# Design review: a two-helix minibinder against a Corynebacterium CAP-family protein

The target is a cysteine-rich secretory protein family protein from Corynebacterium, and the sequence used here may be only one domain of it.

Target sequence: MAPLATKFIDAPTANATEAQEELHVADADYATSTSAAPSTASTINMDQEILEATNKARAAEGLDPVELNAEMSSDSTTYAQFMSSTKTFEHAEGNFSENIAKSTTKKTAEQLVQDWLDSPGHRANIMDKDVTMMGAGVVHDDNGTHAVQRFF

The site combines a helix, two strands and a loop. The helix runs from Glu71 to Thr86 and shows acidic Glu71 and Asp75 at one end, and Tyr79, Phe82 and Ser85 further along. The strands add Met133, Arg150 and Phe152. The loop from Lys87 to Phe96 carries two more acids, Glu90 and Glu93. A binder therefore meets greasy patches edged with negative charge.

The binder is a minibinder that lays two helices across this surface.

Starting design: QDEIERRINKQFIADIPRMLRHIRENAGSYTAEQLEKIKSFLKINLENRRKMIKENPGTVRYFESPEEREEYLEKLETLAAEFEELLDSLLARQ

This is the structural model for those sequences.
Amino acid sequence: MAPLATKFIDAPTANATEAQEELHVADADYATSTSAAPSTASTINMDQEILEATNKARAAEGLDPVELNAEMSSDSTTYAQFMSSTKTFEHAEGNFSENIAKSTTKKTAEQLVQDWLDSPGHRANIMDKDVTMMGAGVVHDDNGTHAVQRFF
Amino acid sequence: QDEIERRINKQFIADIPRMLRHIRENAGSYTAEQLEKIKSFLKINLENRRKMIKENPGTVRYFESPEEREEYLEKLETLAAEFEELLDSLLARQ
Repeated sequence: MAPLATKFIDAPTANATEAQEELHVADADYATSTSAAPSTASTINMDQEILEATNKARAAEGLDPVELNAEMSSDSTTYAQFMSSTKTFEHAEGNFSENIAKSTTKKTAEQLVQDWLDSPGHRANIMDKDVTMMGAGVVHDDNGTHAVQRFF
Repeated sequence: QDEIERRINKQFIADIPRMLRHIRENAGSYTAEQLEKIKSFLKINLENRRKMIKENPGTVRYFESPEEREEYLEKLETLAAEFEELLDSLLARQ
């Protein structure tokens, strides 16, 4: 049955973590601040904030910082939107390390990174000494928060 | 660094067909809002990737040859047309 062999379900999902909390979808900066959304002034750059939290944790372990790659962040954001819109929660297929997260509440970058650090598999991806590049994307909407972090 | 960029761009081309296949196989499962969001993010990402490669001659280093770079740009256009056709047809059914 070809439909039963969907690649998303067969993806290596060993490092997926789901945080289940009461739904608090009140992201004023993310969705509702249309006129005050100063497209550049709020600096709501979750990929940069995730990078900073990631590199703080890496530095505490004596590791070199990873660098942010804009293409990887755009790809991560697109995949986060895909998971939110399709209500799936599974790793993408590819030759990279990936952390994903899902929450019923809005999460800060620090909270997302701490959640990953608290999971041994996700922590291993953050603490991999052989990666040099990172990208990340976060989507907040009525389906909660979906986050993606990728390393090469 | 050039090898990492090559891997990033190769991964991107592989991601899009898989996402489109999932959407096609589950076409009745999405609301118009869900489809519009996917369309917006995919369109922007595809356009930005094409622009970055086409408008930056240094990106030729991310490919084995200038011919491979042109083939990649053509594949981006093909994927953009395929996703827009699929998503627009699904949105028209809403």

In its modelled complex, helix 1 sets Ile4, Ile8, Phe12 and Met19 against the target's nonpolar side chains, while Asp15 pairs with the target's Arg150. Helix 2 follows the target helix, with Arg49 paired to Asp75 at one end and Gln34 beside Ser85 at the other. The structures and the verdicts on binding below all come from computation; nothing here has been measured in a laboratory. Each trial alters the best design so far, which gives way only to a variant predicted to bind better.

## The helix 2 charges and the Met133 corner

Trial 1 makes the replacements E25D+K37R. Glu25, on helix 1, has no steady contact with the target. Lys37, on helix 2, packs against the target's Gln81 and forms a salt bridge with Asp141. The pair is predicted to leave binding about unchanged, so the best design so far stays. Arg37 keeps the salt bridge but loses the packing on Gln81. Both replacements preserve charge, which probably explains the small effect.

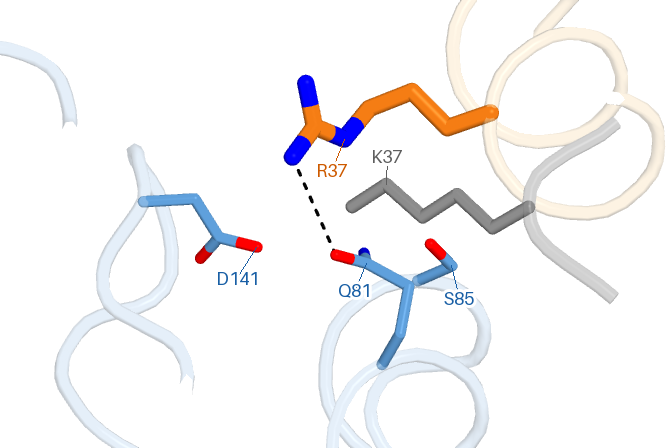
K37R, with the old side chain in gray, the new one in orange and the target's Gln81, Ser85 and Asp141 in blue. In every panel, a dashed line is a polar contact in that particular model; the description keeps to bonds found in a majority of the models.

Trial 2 makes the replacements Q1E+R49E. Gln1, at the binder's start, has no steady target contact. Arg49, on helix 2, lies on the target's Glu71, hydrogen-bonds to its backbone and forms a salt bridge with Asp75. The pair is predicted to diminish binding by a wide margin and is dropped. The model gives no reliable placement for the variant, so there are no new contacts to read. Putting a negative charge at position 49, facing two acids, is the likelier cause, though the trial does not separate the two replacements.

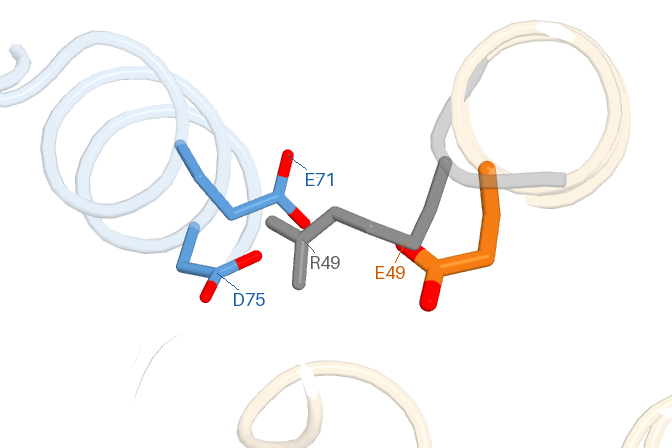
R49E beside the target's Glu71 and Asp75.

Trial 3 makes a single replacement, I4L, near the start of helix 1, where Ile4 packs on the target's Met133. It is predicted to diminish binding, and Ile4 stays. Leu4 still reaches Met133 and adds Phe152, but on helix 2 Asn45 loses its hydrogen bond to Asp75 and Arg49 loses the one to the Glu71 backbone. The two side chains are equally greasy, so the difference may lie in shape, with the cost showing up elsewhere in the interface.

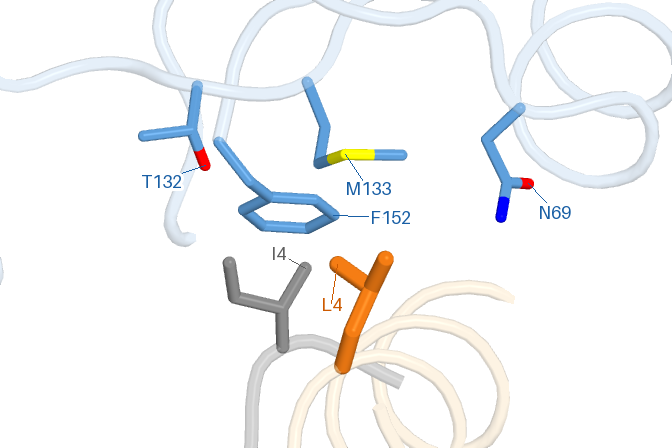
I4L near the target's Met133 and Phe152, with Asn69 and Thr132 also drawn.

## Along the target helix, from Phe82 to Ser85

Trial 4 makes the replacement H22K on helix 1. His22 packs on the target's Phe82 and Thr86. The change is predicted to boost binding, and Lys22 is carried forward. The new side chain stays against Phe82, gives up Thr86 and gains a salt bridge with Glu90. A full positive charge near that acid is the probable benefit.

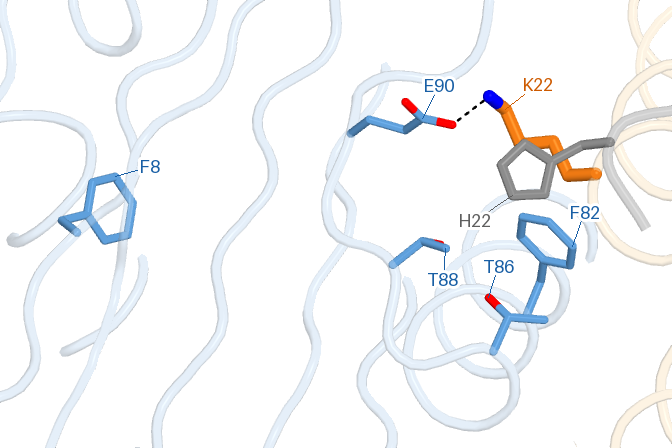
H22K among the target's Phe82, Thr86 and Glu90.

Trial 5 makes the replacement I38K on helix 2, where Ile38 makes only light contact with the target's Ser85. It is predicted to diminish binding severely, and Ile38 stays. The binder adopts a different pose, in which Lys38 hydrogen-bonds to Thr132 and to the backbone of Phe152 while packing on Phe152. These new contacts evidently do not make up for the old arrangement; a charged side chain may simply not suit this position in the original pose.

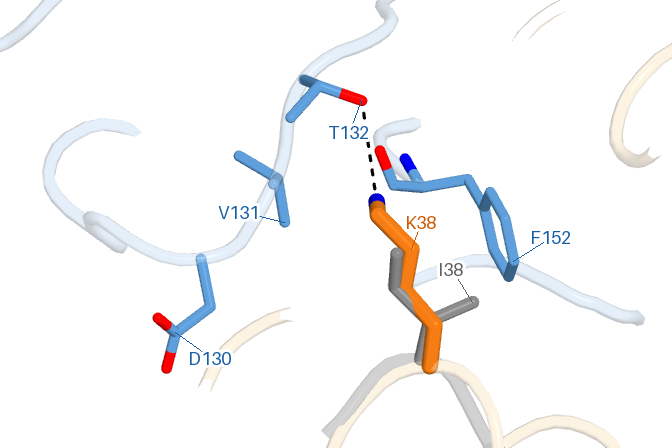
I38K near the target's Thr132 and Phe152, with the old binder laid onto the new pose.

Trial 6 makes the replacements Q1M+Q34W. Gln1 again has no steady contact. Gln34, early in helix 2, packs on the target's Ser85, and its own backbone hydrogen-bonds to that residue. The pair is predicted to diminish binding heavily, and neither replacement is kept. No dependable pose emerges. Trp34 is much bulkier than the glutamine it replaces, so crowding near Ser85 is a plausible reason, but Q1M is not ruled out.

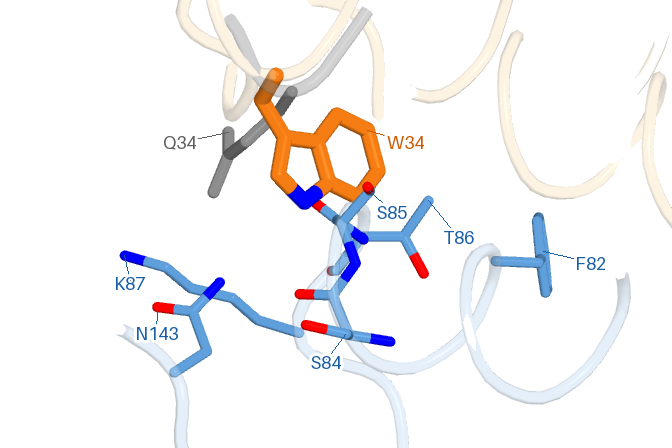
Q34W near the target's Ser85 and Thr86, with the variant laid onto the earlier design's pose.

## Across helix 1, from Phe152 to Phe82

Trial 7 makes the replacements R7Y+R49Q. Arg7, on helix 1, packs on the target's Phe152 and hydrogen-bonds to the backbone of Asn95. Arg49 packs on Glu71 and pairs with Asp75. Together the replacements are predicted to diminish binding strongly, and the best design so far is unchanged. The model again offers no placement worth interpreting. Both remove a positive charge from a site rich in acids, which may be the trouble, but the trial cannot divide the loss between them.

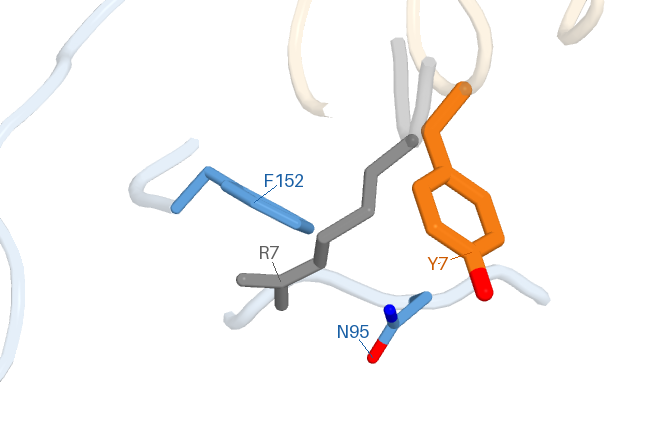
R7Y beside the target's Asn95 and Phe152.

Trial 8 makes the replacements I4L+M19F, both on helix 1. Ile4 packs on the target's Met133, and Met19 packs on Phe82. The combination is predicted to diminish binding by a large margin and is set aside. Without a trustworthy pose, the contacts explain nothing. I4L alone is already predicted to be harmful, though less so, which leaves M19F or the combination to account for the rest.

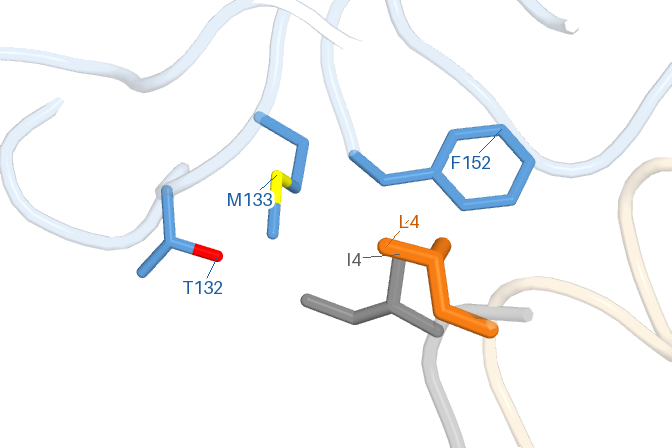
I4L near the target's Thr132, Met133 and Phe152.

Trial 9 tests M19F by itself, again starting from a methionine that packs on the target's Phe82. Alone, it is still predicted to diminish binding greatly, and Met19 stays. Phe19 touches more of the target than Met19 did: Tyr79, Phe82, Met83 and Thr86. Yet the pose shifts, and at the other end of helix 1 the hydrogen bonds from Glu5 to Asn69 and from Arg7 to the Asn95 backbone disappear. The rigid aromatic ring may be harder to fit here than flexible methionine.

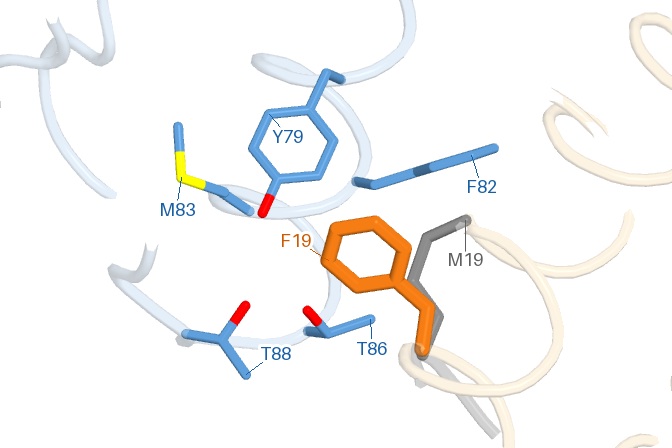
M19F among the target's Tyr79, Phe82, Met83 and Thr86, with the old binder laid onto the new pose.

## Around Glu90 and Glu93

Trial 10 makes the replacement K22R. Lys22 packs on the target's Phe82 and forms a salt bridge with Glu90. Although the charge is kept, the change is predicted to diminish binding by a large margin, and Lys22 remains. Arg22 retains both contacts and adds a hydrogen bond to Tyr79. Elsewhere, Gln34 loses its contacts with Ser85 and Lys37 its packing on Gln81. These losses seem too modest to explain so large a drop, and the contacts leave it unresolved.

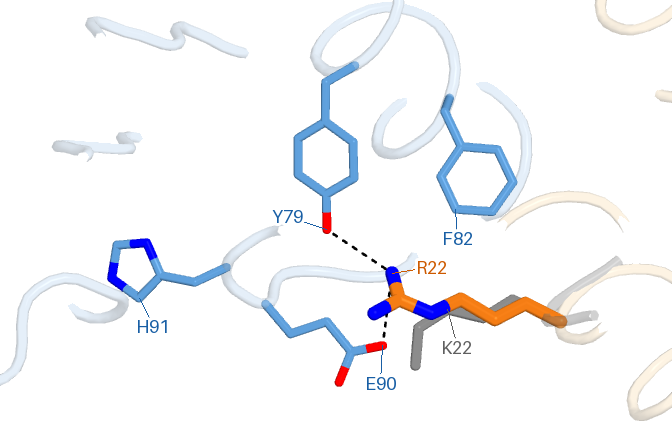
K22R near the target's Tyr79, Phe82 and Glu90.

Trial 11 makes the replacements E5Q+R18F on helix 1. Glu5 hydrogen-bonds to the target's Asn69 but sits close to Glu71, which has the same charge. Arg18 packs on Glu93, forms a salt bridge with it and hydrogen-bonds to its backbone. The pair is predicted to boost binding, and both replacements are carried forward. Gln5 keeps the bond to Asn69 without the like charge. Phe18 packs on Tyr79, Ala92 and Glu93, while the binder's Arg21 now forms a salt bridge with Glu93. Relieved repulsion and added aromatic packing are both reasonable explanations, but the trial does not say which matters more.

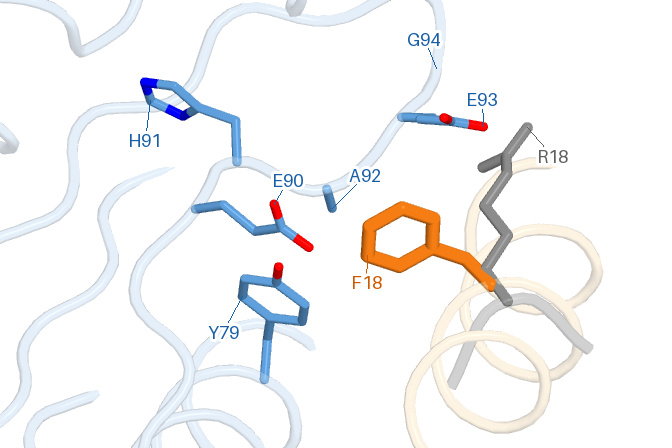
R18F among the target's Tyr79, Ala92 and Glu93.

Trial 12 makes the replacements I4L+K37Q. Ile4 packs on the target's Met133, and Lys37 forms a salt bridge with Asp141. The pair is predicted to diminish binding, and the best design so far stands. Leu4 touches Met133 and Phe152, as it does when tried alone, while Gln37 exchanges the salt bridge for hydrogen bonds to Gln81 and Ser85. I4L is predicted to be harmful by itself, so the effect of K37Q remains unknown.

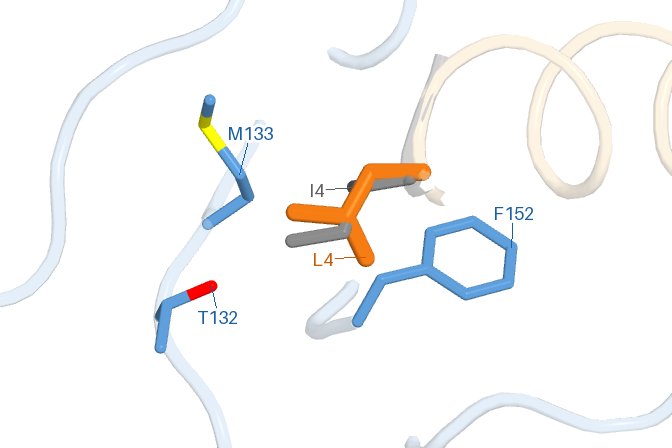
I4L near the target's Met133 and Phe152 in the variant that also carries K37Q.

## Thr78, Thr86 and the Met72 pocket

Trial 13 makes the replacement F41I on helix 2, where Phe41 packs on the target's Thr78 and Gln81. Binding is predicted to stay about the same, and Phe41 is retained. Ile41 keeps Gln81 but loses Thr78, and Ile38 no longer packs on Ser85. A nonpolar side chain of either shape seems sufficient here.

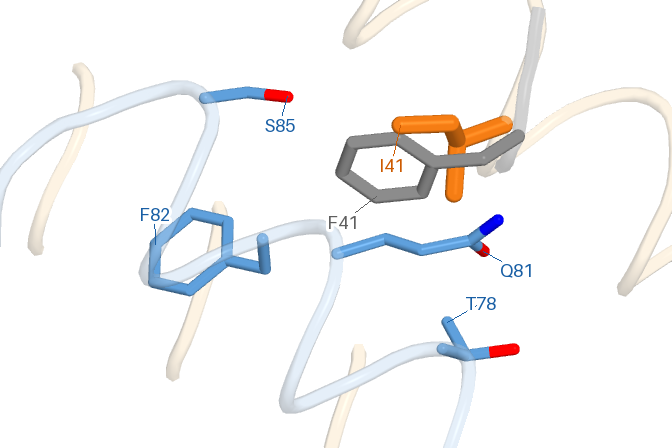
F41I near the target's Thr78 and Gln81.

Trial 14 makes the replacements I23R+Y30L. Ile23, on helix 1, packs on the target's Phe82, and Tyr30, in the loop between the helices, packs on Thr86. The pair is predicted to diminish binding drastically and is not kept. Both new side chains make only faint contact. Placing a charge where a greasy side chain met Phe82 is a likely cause, but Y30L is present too.

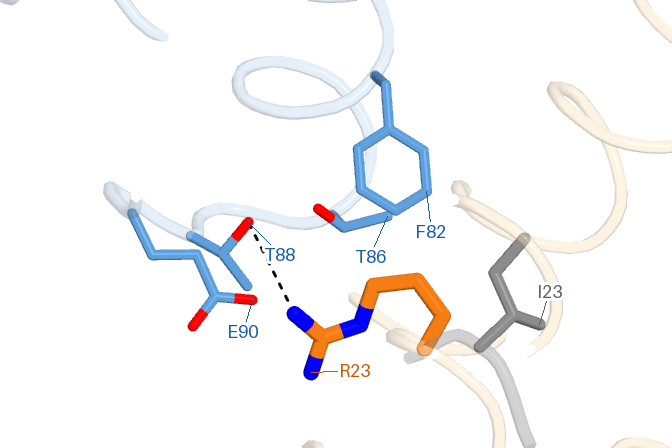
I23R near the target's Phe82, Thr86 and Glu90.

Trial 15 makes the replacements R7K+Y30L. Arg7 packs on the target's Phe152 and hydrogen-bonds to the Asn95 backbone; Tyr30 packs on Thr86. Binding is predicted to be roughly level, so neither replacement is adopted. Lys7 keeps Phe152 but loses the hydrogen bond, and Leu30 still packs on Thr86. The preserved charge at position 7 may help explain the tolerance.

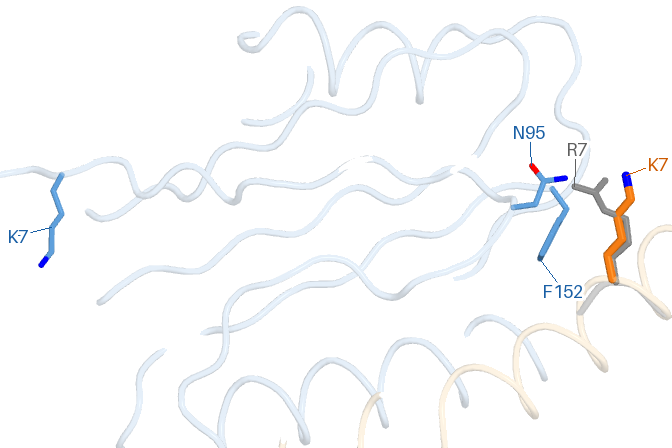
R7K near the target's Asn95 and Phe152.

Trial 16 makes the replacements I8V+N45A. Ile8, on helix 1, packs on the target's Asn69, Met72 and Phe152. Asn45, on helix 2, hydrogen-bonds to Ser74 and Thr78. The pair is predicted to boost binding, and both replacements are carried forward. Val8 keeps Met72 and Phe152 and touches Glu71, while Ala45 makes only slight contact with Thr78. Smaller side chains may let the helices settle better, but the lost hydrogen bonds do not explain a gain, and the two effects are not separated.

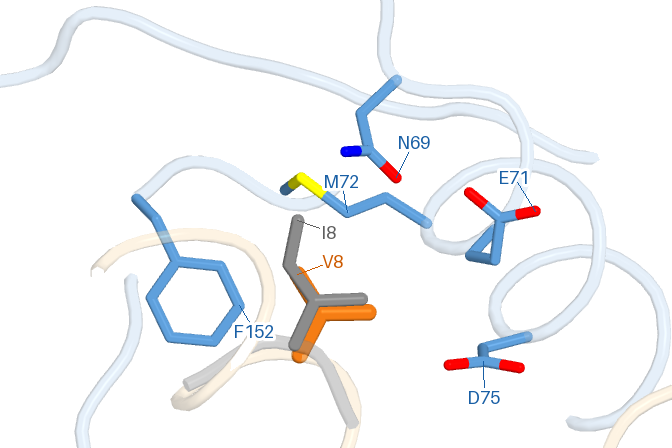
I8V among the target's Asn69, Glu71, Met72 and Phe152.

## The final design and what this target wants

The best design overall is the one from trial 16, carrying E5Q, I8V, R18F, H22K and N45A. It is predicted to bind far better than the starting design, and its modelled interface is well defined.

Final design: QDEIQRRVNKQFIADIPFMLRKIRENAGSYTAEQLEKIKSFLKIALENRRKMIKENPGTVRYFESPEEREEYLEKLETLAAEFEELLDSLLARQ

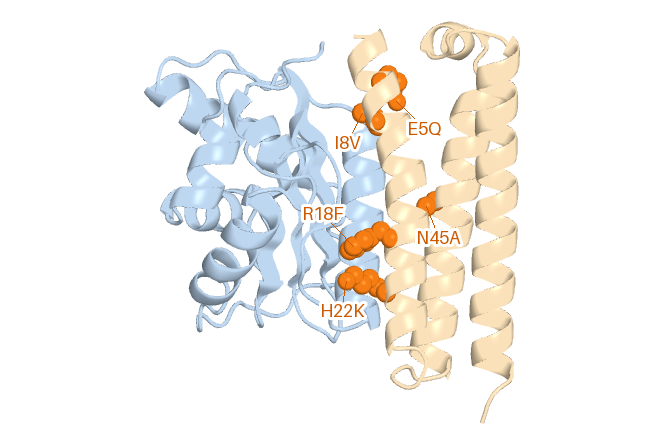
The whole final complex, with the target in pale blue, the binder in pale orange and the side chains that differ from the start as orange spheres.

The predictions favor a helix 1 with a nonpolar face and selected charges at its edge. Position 4 wants isoleucine against Met133, since leucine does worse alone and in both pairs that include it. Position 19 wants methionine on Phe82, not phenylalanine. Position 22 favors lysine beside Glu90, over both histidine and arginine. Phenylalanine at 18 and glutamine at 5 are favored as a pair, as are valine at 8 and alanine at 45; their separate contributions are unknown.

On helix 2, arginine at 49 looks important for meeting Glu71 and Asp75, although both attempts to replace it came with a partner. Position 38 should stay nonpolar, and bulk at 34 is a risk, with the same caveat about a partner. Position 23 probably also needs a greasy side chain against Phe82. Positions 7, 30, 37 and 41 appear more forgiving of conservative changes. Asp15, which pairs with Arg150, is never varied, so its importance remains an open question.

What to avoid, on these predictions, is negative charge facing the acidic end of the target helix, positive charge in the greasy contacts, and the assumption that more contacts mean better binding: M19F and K22R both gain contacts and are still predicted to bind much worse.